# Antibody Fv design against a DUF3077 domain-containing protein

Target, a DUF3077 domain-containing protein from Pseudomonadaceae: MTGLDSDCKEALRYAIRNCPARTTGQLAAIDYAERAIRHGLNALSPLEQKTLALELGFWLTHYQRIQECSAPGPADVETAQTPALSPTSKID

Starting Fv, with the heavy (HC) and light (LC) variable domains each numbered sequentially: VH: EVQLVESGGGLVQPGGSLRLSCATSGFTFSDYEMSWVRQPPGKALEWLGFIRSRYISYTTEYSASVKGRFSISRDNSQSILYLQMNTLRAEDSATYYCARDGDSGVGLQYWGQGTSVTVSS VL: DIVMTQSPSSLAVSAGEKVTMSCKSSQSLKLKFFGLNNLAWYQQKPGQSPKLLIYWASVRYSGVPDRFTGSGSGTDFTLTINGVQAEDLAVYYCKQFKRGYTFGGGTKLELK

In silico complex, binder last:
């Protein structure tokens, strides 16, 4: 029932924090993710689980990418934050 | 309605540079990831790179084939996407498309009509 | 880089036939969360810009006829057209979106 591991919970929290929450589907998926964190995936119907996955999949993919760049291995891929002093960076 | 219109294509000599523009309308530009994709005549689609939305601080990523030669930027106040192409080669001759990702960023849902670039001596 | 390989490069069929085409990735496209696969399919008709057909390997985009079916997981994916129509004549591309994007080389569908 509460079978989400801590990595999956953190991925869902990451998605909740970063999803724009602009569409009805995004709002529903955020609600489903919050329920899943509290009560496990079995608290969601199969359709609710599908909605969560499809609407937050981008953020879950990005989260996994970030975790893989933090692991030991090949040279790091440049992160989303560029150095503030880089003359070629166009961040905000 | 979402619109994407590429411009700036043309004929250029090898070793030259060219800047393409993609004028956008019908959506909040800064909220969306944008890609450049090219297609040489009669050949497959090739993704060149994307620039992320404001939610991921507008960072960029490039395919290996163009990294170091091409750069993607955006003017969020004018809703224009740019592709700067340097050190152009004959194999860069193609139709260049801009494309917007979907709401969840999983698909290139909207594509422009493309602009043609020919690199020829 | 993730390399995407499509086969066959072309095929010819009669209207009403069932066709399948293959897309293979050099690395697993399976997201560790929810069993999603970072794979999409695009259709490009002659003289047109590409159109999204399928995302997450098997989810049809809005307005795509149900004769188009995406399947597969991990490294092996299939697009099936169940009852080819004349308007389906196009080049079909798969695309990974796990790490940057990579298109496959395309499969051209022709009518006999």
């Amino acid at each position: 029932m509460t079978g989400l591991d801590s990595d999956c919970k953190e991925a869902l929290r990451y998605a909740i924090r970063n999803c724009p929450a602009r569409t009805t589907g995004q709002l529903a998926a955020i609600d489903y993710a919050e329920r899943a964190i509290r009560h496990g995936l079995n608290a969601l119907s199969p359709l609710e689980q599908k909605t969560l996955a499809l609407e937050l999949g981008f953020w879950l993919t990005h989260y996994q990418r970030i975790q893989e760049c933090s692991a030991p291995g090949p040279a790091d891929v440049e992160t989303a934050q560029t150095p503030a002093l880089s003359p070629t960076s166009k961040i905000d | 309605e979402v619109q994407l219109v590429e411009s700036g294509g043309g004929l250029v000599q090898p070793g030259g540079s060219l800047r393409l523009s993609c004028a956008t309308s019908g959506f909040t530009f800064s909220d969306y990831e944008m890609s450049w994709v090219r297609q040489p005549p009669g050949k497959a689609l090739e993704w060149l790179g994307f620039i992320r939305s404001r939610y991921i601080s507008y960072t960029t990523e490039y395919s290996a084939s163009v990294k170091g030669r091409f750069s993607i930027s955006r003017d969020n106040s004018q809703s224009i996407l740019y592709l700067q192409m340097n050190t152009l080669r004959a194999e860069d001759s193609a139709t260049y498309y801009c494309a917007r990702d979907g709401d969840s960023g999983v698909g290139l849902q909207y594509w422009g009509q493309g602009t043609s670039v020919t690199v020829s001596s | 880089d993730i390399v995407m390989t499509q086969s066959p490069s072309s095929l010819a069929v009669s209207a009403g036939e069932k066709v399948t085409m293959s897309c293979k990735s050099s690395q697993s496209l399976k997201l560790k969360f929810f069993g999603l696969n970072n794979l999409a399919w695009y259709q490009q008709k002659p003289g047109q810009s590409p159109k999204l057909l399928i995302y997450w390997a098997s989810v049809r985009y809005s307005g795509v006829p149900d004769r188009f079916t995406g399947s597969g997981s991990g490294t092996d994916f299939t697009l099936t057209i169940n009852g080819v129509q004349a308007e389906d004549l196009a080049v079909y591309y798969c695309k990974q979106f796990k790490r940057g994007y990579t298109f496959g080389g395309g499969t051209k569908l022709e009518l006999k």

All structures and effects on binding described here were computed from a model's assessment of the interface, and none was measured.

## 1. LC p.Leu36Ile

LC p.Leu36Ile gave a large predicted loss against the starting design, which remained the parent. Leu36, in CDR-L1, had packed against target Ala53, whereas the mutant could not be placed reliably on the target. Isoleucine is equally hydrophobic but branches nearer the backbone, so the problem may have been shape.

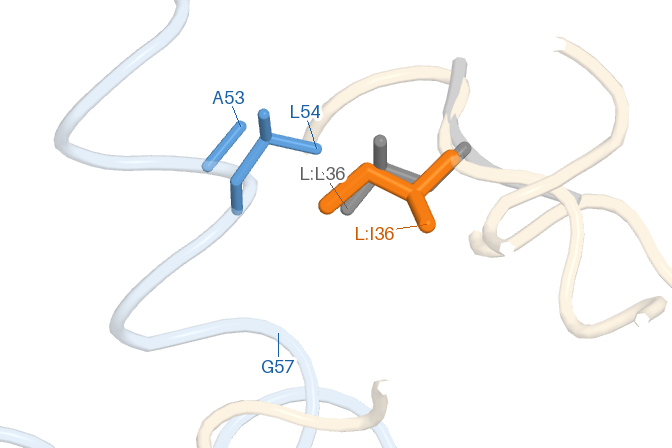
LC p.Leu36Ile overlaid on the parent's pose near target Ala53, Leu54 and Gly57, with the old side chain gray, the new one orange and target residues blue. Each close-up shows one of several predicted models, with close polar atoms joined by dashes; the text follows the consensus of the predictions, so the two can differ.

## 2. HC p.Ile56Leu

HC p.Ile56Leu outperformed the parent in silico and was carried forward. Both side chains at this CDR-H2 position lay against target Phe58, Trp59 and His62, and leucine may have fitted that aromatic patch more comfortably. Elsewhere, HC Asp31 gained packing on target Arg22, while LC Arg99 lost both its salt bridge to target Glu68 and a close approach to the like-charged target Arg65.

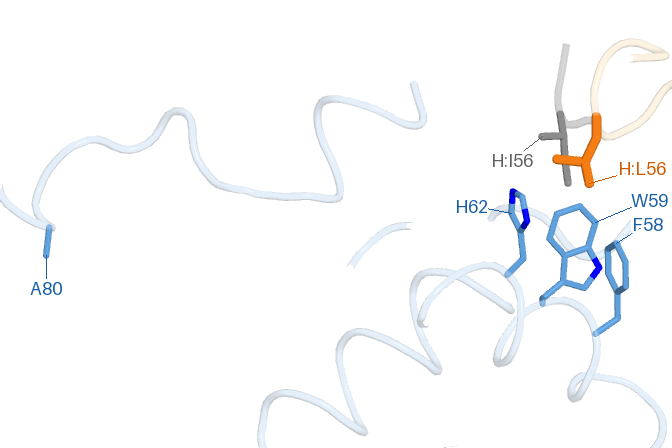
HC p.Ile56Leu with target Phe58, Trp59 and His62.

## 3. LC p.Leu36Trp

The LC p.Leu36Trp mutant was expected to be a much weaker binder and was dropped. Tryptophan reached beyond target Ala53 to Leu52 and Leu60, and the pose moved. Despite some new contacts elsewhere, LC Phe33 came off target Leu60, LC Phe34 off Leu52 and LC Trp56 off Leu54. The bulky ring appeared to displace its neighbours from their hydrophobic sites.

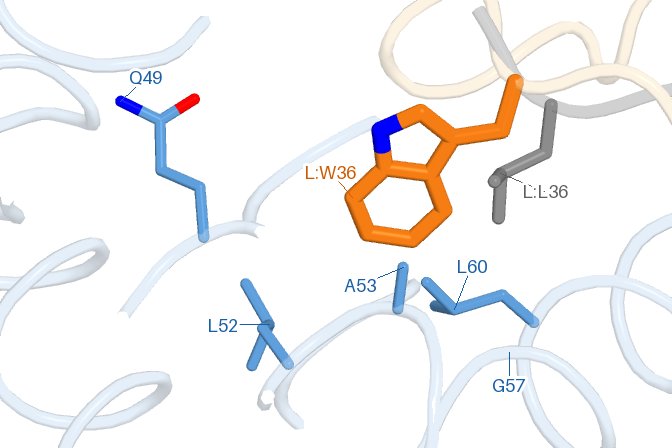
LC p.Leu36Trp with target Leu52, Ala53 and Leu60.

## 4. HC p.Ser104Trp

HC p.Ser104Trp was inferior by the score, so the parent stood. Ser104, in CDR-H3, had rested against target Glu55 and hydrogen-bonded to it. Tryptophan packed instead on target Pro20, Arg22 and Phe58, which apparently did not make up for the lost polar contact or the added bulk.

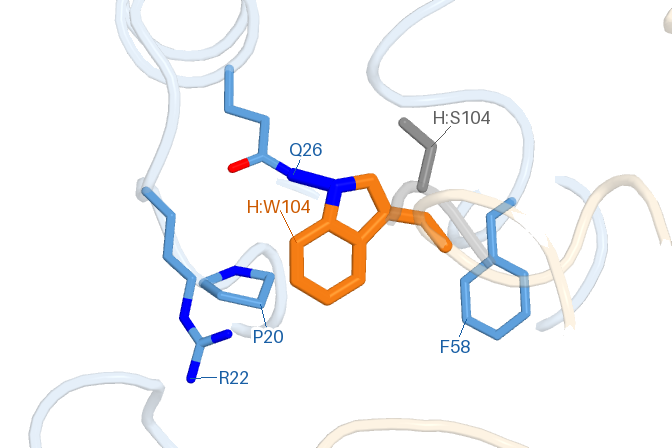
HC p.Ser104Trp near target Pro20, Arg22 and Phe58, with the parent overlaid on the mutant's pose.

## 5. HC p.Arg52Pro

HC p.Arg52Pro made a poorer predicted binder and was not kept. Arg52, in CDR-H2, had sat close to the like-charged target Arg65; proline removed that repulsion but made no lasting contact. In the altered pose, HC Tyr58 reached target His62, but HC Tyr55 lost target Trp59 and HC Leu56 lost Phe58. Proline's constrained backbone may have distorted the loop.

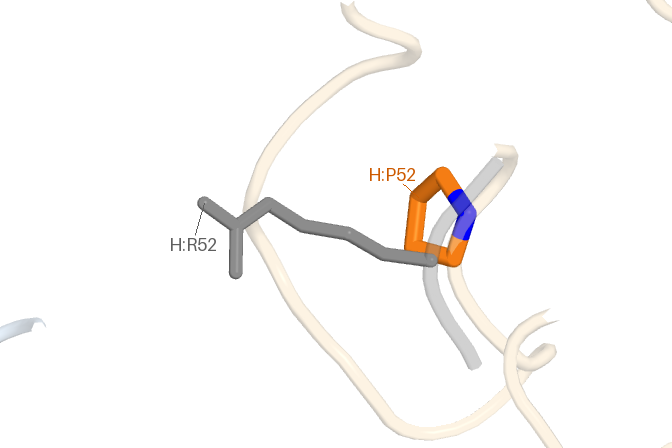
HC p.Arg52Pro with the parent overlaid on the mutant's pose and no target residue near enough to draw.

## 6. LC p.Phe33Val/p.Gly100Tyr

Together, LC p.Phe33Val/p.Gly100Tyr produced a predicted loss, and neither was retained. Phe33, in CDR-L1, had packed on target Asp7, Cys8, Ala11, Leu60 and Tyr63, of which valine reached only Cys8. In CDR-L3, Tyr100 merely grazed target Arg65, as glycine had.

The pose changed, giving that loop backbone hydrogen bonds to Arg65 and a salt bridge to Glu68, while HC contacts with target Arg22, Glu55 and Arg65 were lost. Removing the ring was a plausible cause, but the substitutions were not separated.

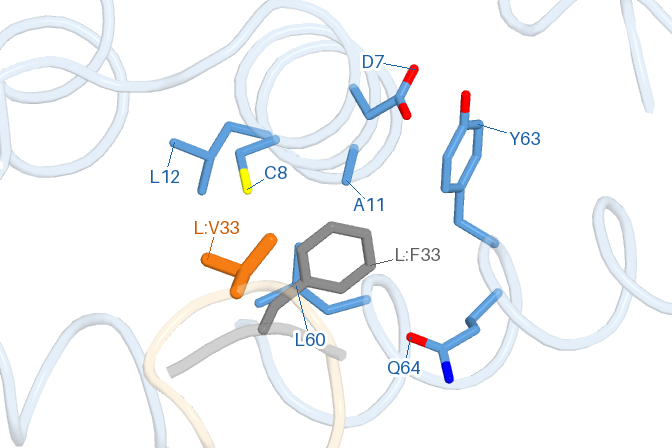
LC p.Phe33Val with target Asp7, Cys8, Ala11, Leu60 and Tyr63.

## 7. LC p.Leu36Ile

LC p.Leu36Ile, now on the parent carrying HC Leu56, again underperformed badly in silico and was discarded. Where leucine had contacted target Ala53, the mutant had no dependable pose. With tryptophan also disfavored, the position seemed to depend on leucine's particular shape.

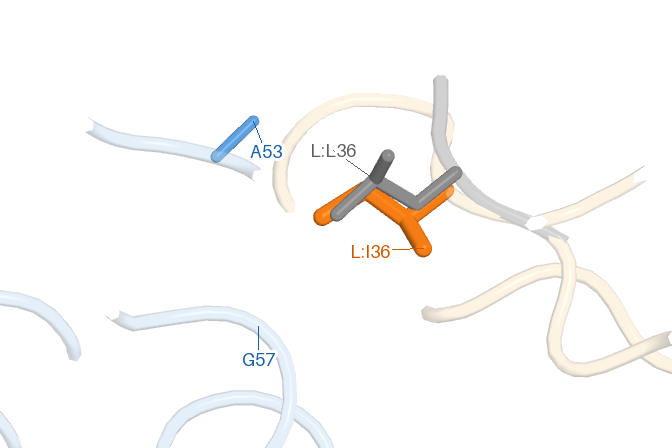
LC p.Leu36Ile overlaid on the parent's pose near target Ala53 and Gly57.

## 8. LC p.Leu31Tyr

LC p.Leu31Tyr was a far poorer predicted binder, leaving the parent in place. Leu31, in CDR-L1, had lain against Leu60, Thr61 and Gln64 on a target helix. The mutant's placement was too uncertain to assign contacts, but a rigid aromatic ring may have been too large for the space.

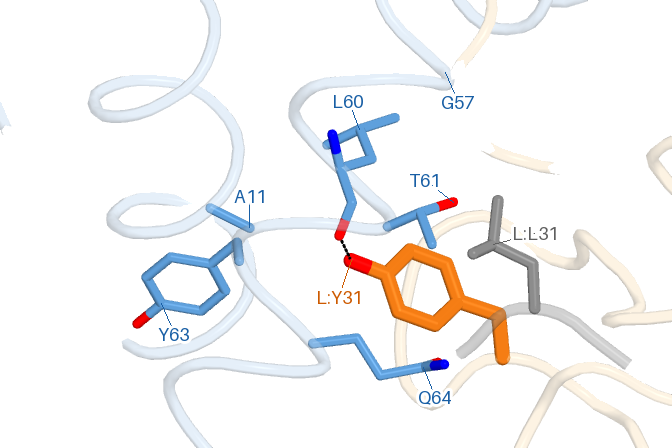
LC p.Leu31Tyr with target Leu60, Thr61 and Gln64.

## 9. LC p.Phe33Tyr

LC p.Phe33Tyr brought a predicted gain, and the mutant became the parent. Although the pose shifted, tyrosine kept the packing on target Asp7, Cys8, Ala11, Leu60 and Tyr63 and added a hydrogen bond to Asp7. A hydroxyl on the ring probably suited this largely hydrophobic site with an acidic edge.

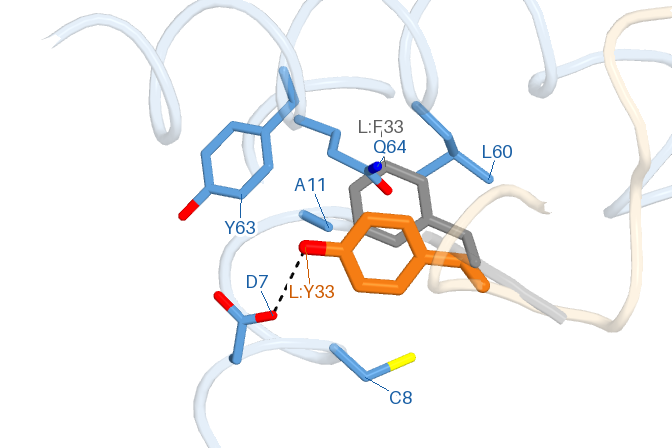
LC p.Phe33Tyr with target Asp7, Cys8, Ala11, Leu60 and Tyr63.

## 10. LC p.Leu31Gln

LC p.Leu31Gln scored about level with the parent and was not adopted. Glutamine still packed on target Leu60, but traded leucine's packing on Thr61 and Gln64 for hydrogen bonds to Thr61 and the Gly57 backbone. As the pose moved, HC Tyr32 replaced HC Asp31 and Tyr55 in bonding to target Arg22, and HC Asp103 gained a backbone hydrogen bond with target Gln26. The exchanges appeared to balance, suggesting room for a flexible polar side chain.

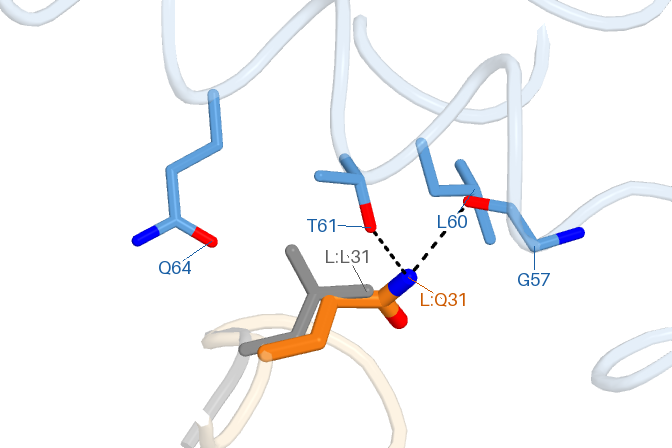
LC p.Leu31Gln with target Gly57, Leu60, Thr61 and Gln64.

## 11. LC p.Lys98Asp

Predicted binding was essentially unchanged by LC p.Lys98Asp, and lysine was kept. This CDR-L3 residue had only brushed target Thr61, Gln64, Arg65 and Glu68, and aspartate stayed marginal, forming no salt bridge with Arg65. A change in pose removed both the HC Glu61 salt bridge and the HC Arg52 repulsion with Arg65, effects that may have cancelled.

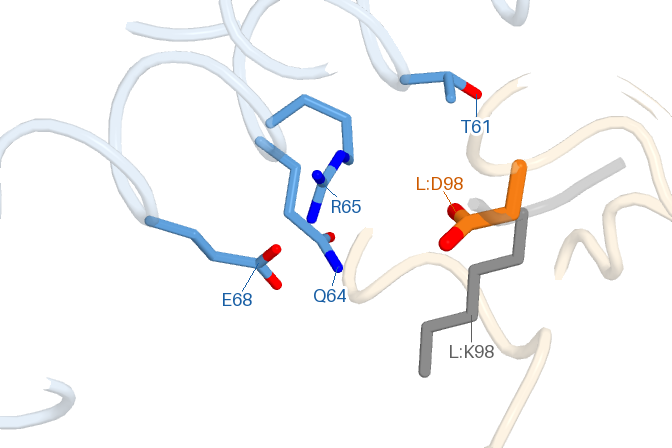
LC p.Lys98Asp with target Thr61, Gln64, Arg65 and Glu68.

## 12. HC p.Ser104Ile/LC p.Ser62Glu

HC p.Ser104Ile/LC p.Ser62Glu performed much like the parent in silico and was set aside. In this parent, HC Ser104 only skimmed target Leu54, Glu55 and Phe58; isoleucine packed on Pro20 and Phe58 in a shifted pose. LC position 62, in CDR-L2, had no persistent contact with either side chain. As with tryptophan, extra packing from HC position 104 showed no benefit, although the LC substitution could have masked one.

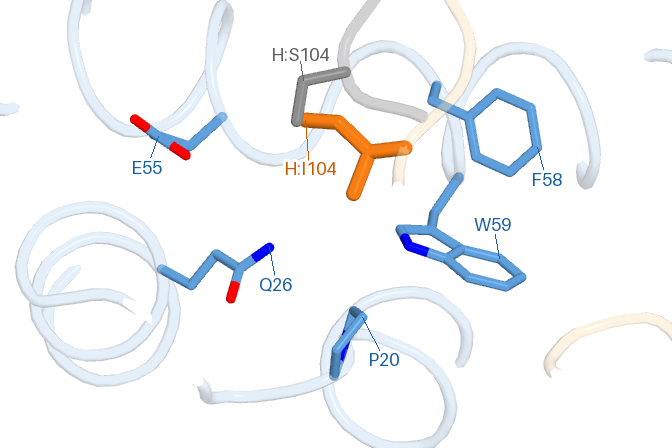
HC p.Ser104Ile near target Pro20, Glu55 and Phe58, with the parent overlaid on the mutant's pose.

## 13. HC p.Val106Gln

HC p.Val106Gln was neutral by the score, so the parent was retained. The pose moved, but neither valine nor glutamine at this CDR-H3 position held a stable target contact, which probably explained why the change in polarity mattered little.

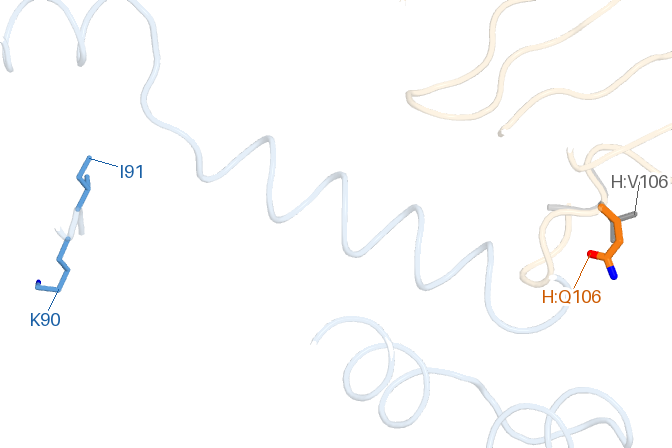
HC p.Val106Gln with target Lys90 and Ile91.

## 14. HC p.Gly102Asn/LC p.Tyr33Val

The HC p.Gly102Asn/LC p.Tyr33Val mutant was expected to be a weaker binder and went no further. HC position 102, in CDR-H3, made no regular contact before or after. LC Val33 kept target Cys8 and Leu60 but lost Ala11, Tyr63 and Asp7, including the hydrogen bond, and LC Phe34 left Cys8 as the pose shifted. Both mutants carrying Val33 thus pointed to a need for the ring, though each had a second substitution.

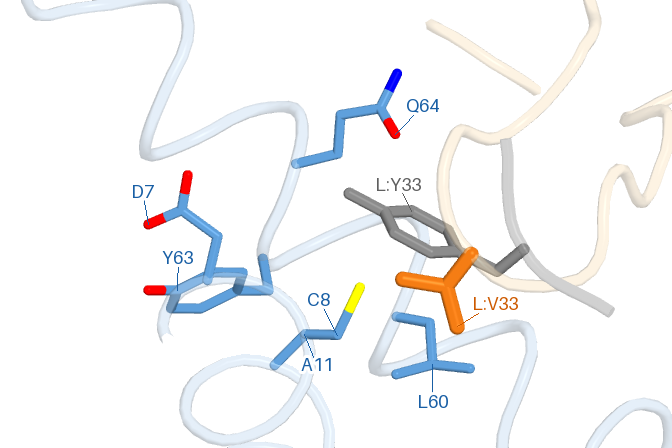
LC p.Tyr33Val with target Asp7, Cys8, Ala11, Leu60 and Tyr63.

## 15. HC p.Asp31Ala

HC p.Asp31Ala gave no clear predicted gain or loss and was not carried forward. Asp31, in CDR-H1, had formed a salt bridge with Arg22 in a target loop, which alanine scarcely reached. HC Tyr55 also lost its hydrogen bond to Arg22 in the new pose. These polar contacts evidently contributed little, perhaps because water competes for such groups.

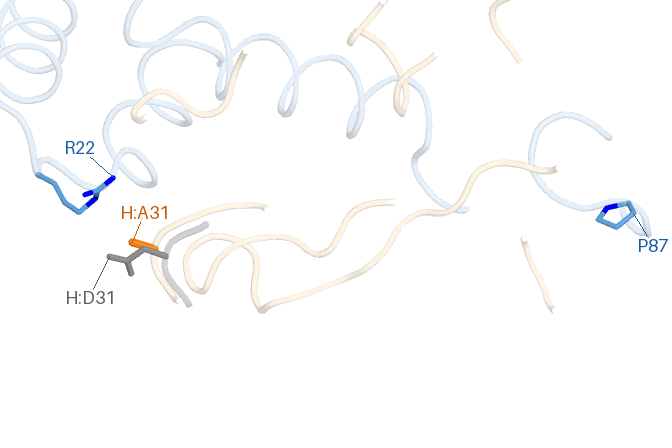
HC p.Asp31Ala with target Arg22 and Pro87.

## 16. HC p.Asp101Ser/LC p.Leu31Ile

HC p.Asp101Ser/LC p.Leu31Ile was superior by the score, and both substitutions entered the parent. HC position 101, in CDR-H3, lost a negative charge but had no sustained target contact in either form. LC Ile31 packed on target Leu60, Thr61 and Gln64, as leucine had.

With a shift in pose, HC Asp103 gained a backbone hydrogen bond with target Gln26, and LC Asn38 packed on target Thr61. Either substitution might have helped the loops settle, so neither could be credited alone.

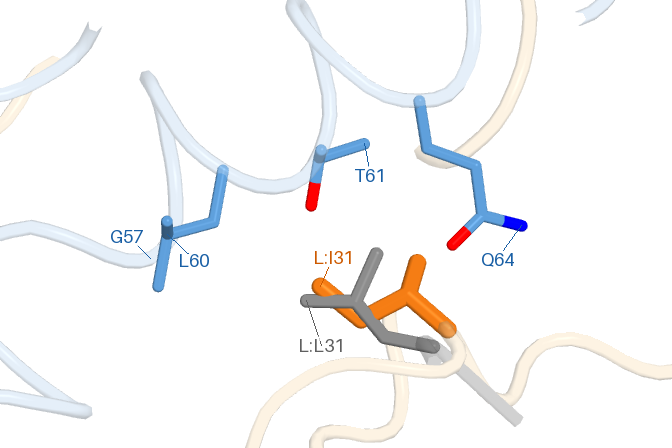
LC p.Leu31Ile with target Leu60, Thr61 and Gln64.

## 17. LC p.Tyr33Asp

LC p.Tyr33Asp caused a large predicted loss and was rejected. Of tyrosine's contacts, aspartate kept only target Cys8, giving up the Asp7 hydrogen bond and approaching the like-charged target Asp5. The pose moved: LC Phe34 gained target Ala11 but lost Leu52, LC Ile31 lost Gln64, and the bond from HC Asp103 to target Gln26 disappeared. A short acid was probably ill suited to both the hydrophobic site and its acidic rim.

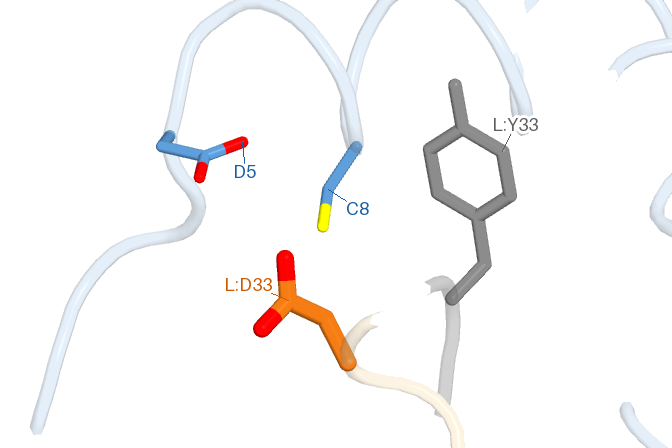
LC p.Tyr33Asp near target Asp5 and Cys8, with the parent overlaid on the mutant's pose.

## The final design

Mutant 16 was the best overall, carrying HC p.Ile56Leu/p.Asp101Ser and LC p.Leu31Ile/p.Phe33Tyr. It was a far better predicted binder than the starting design, and its interface was modelled with confidence.

Final sequence: VH: EVQLVESGGGLVQPGGSLRLSCATSGFTFSDYEMSWVRQPPGKALEWLGFIRSRYLSYTTEYSASVKGRFSISRDNSQSILYLQMNTLRAEDSATYYCARSGDSGVGLQYWGQGTSVTVSS VL: DIVMTQSPSSLAVSAGEKVTMSCKSSQSLKIKYFGLNNLAWYQQKPGQSPKLLIYWASVRYSGVPDRFTGSGSGTDFTLTINGVQAEDLAVYYCKQFKRGYTFGGGTKLELK

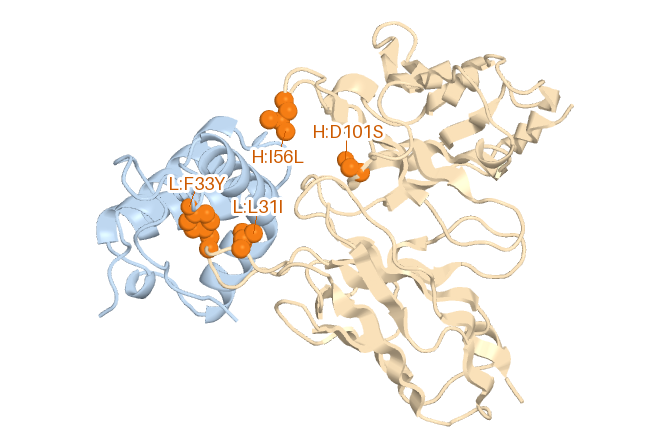
The final complex, with the target pale blue, the binder pale orange and the side chains that differ from the start as orange spheres.

## What the predictions favored

The predictions favored a closely fitted, hydrophobic CDR-L1 against the target's helices. LC position 33 did best with an aromatic ring, especially tyrosine, which packed on target Cys8, Ala11, Leu60 and Tyr63 while hydrogen-bonding to Asp7. LC position 36 preferred leucine against target Ala53. LC position 31 accepted leucine, isoleucine or glutamine beside target Leu60 and Thr61. LC Phe34 packed broadly, including on target Leu12, Leu41 and Leu52, and LC Lys32 paired with target Asp7, but neither was varied.

On the HC, leucine was favored over isoleucine at position 56, against target Phe58, Trp59 and His62, with HC Tyr55 packing alongside on Pro20 and Trp59. Ser101 was supported only in combination with LC Ile31. The salt bridge from HC Asp31 to target Arg22 appeared dispensable, and reversing the charge at LC position 98 made little difference.

The predictions argued against tyrosine at LC 31, aspartate and probably valine at LC 33, isoleucine or tryptophan at LC 36, proline at HC 52 and tryptophan at HC 104. Overall, they favored small refinements that preserved existing packing over added bulk.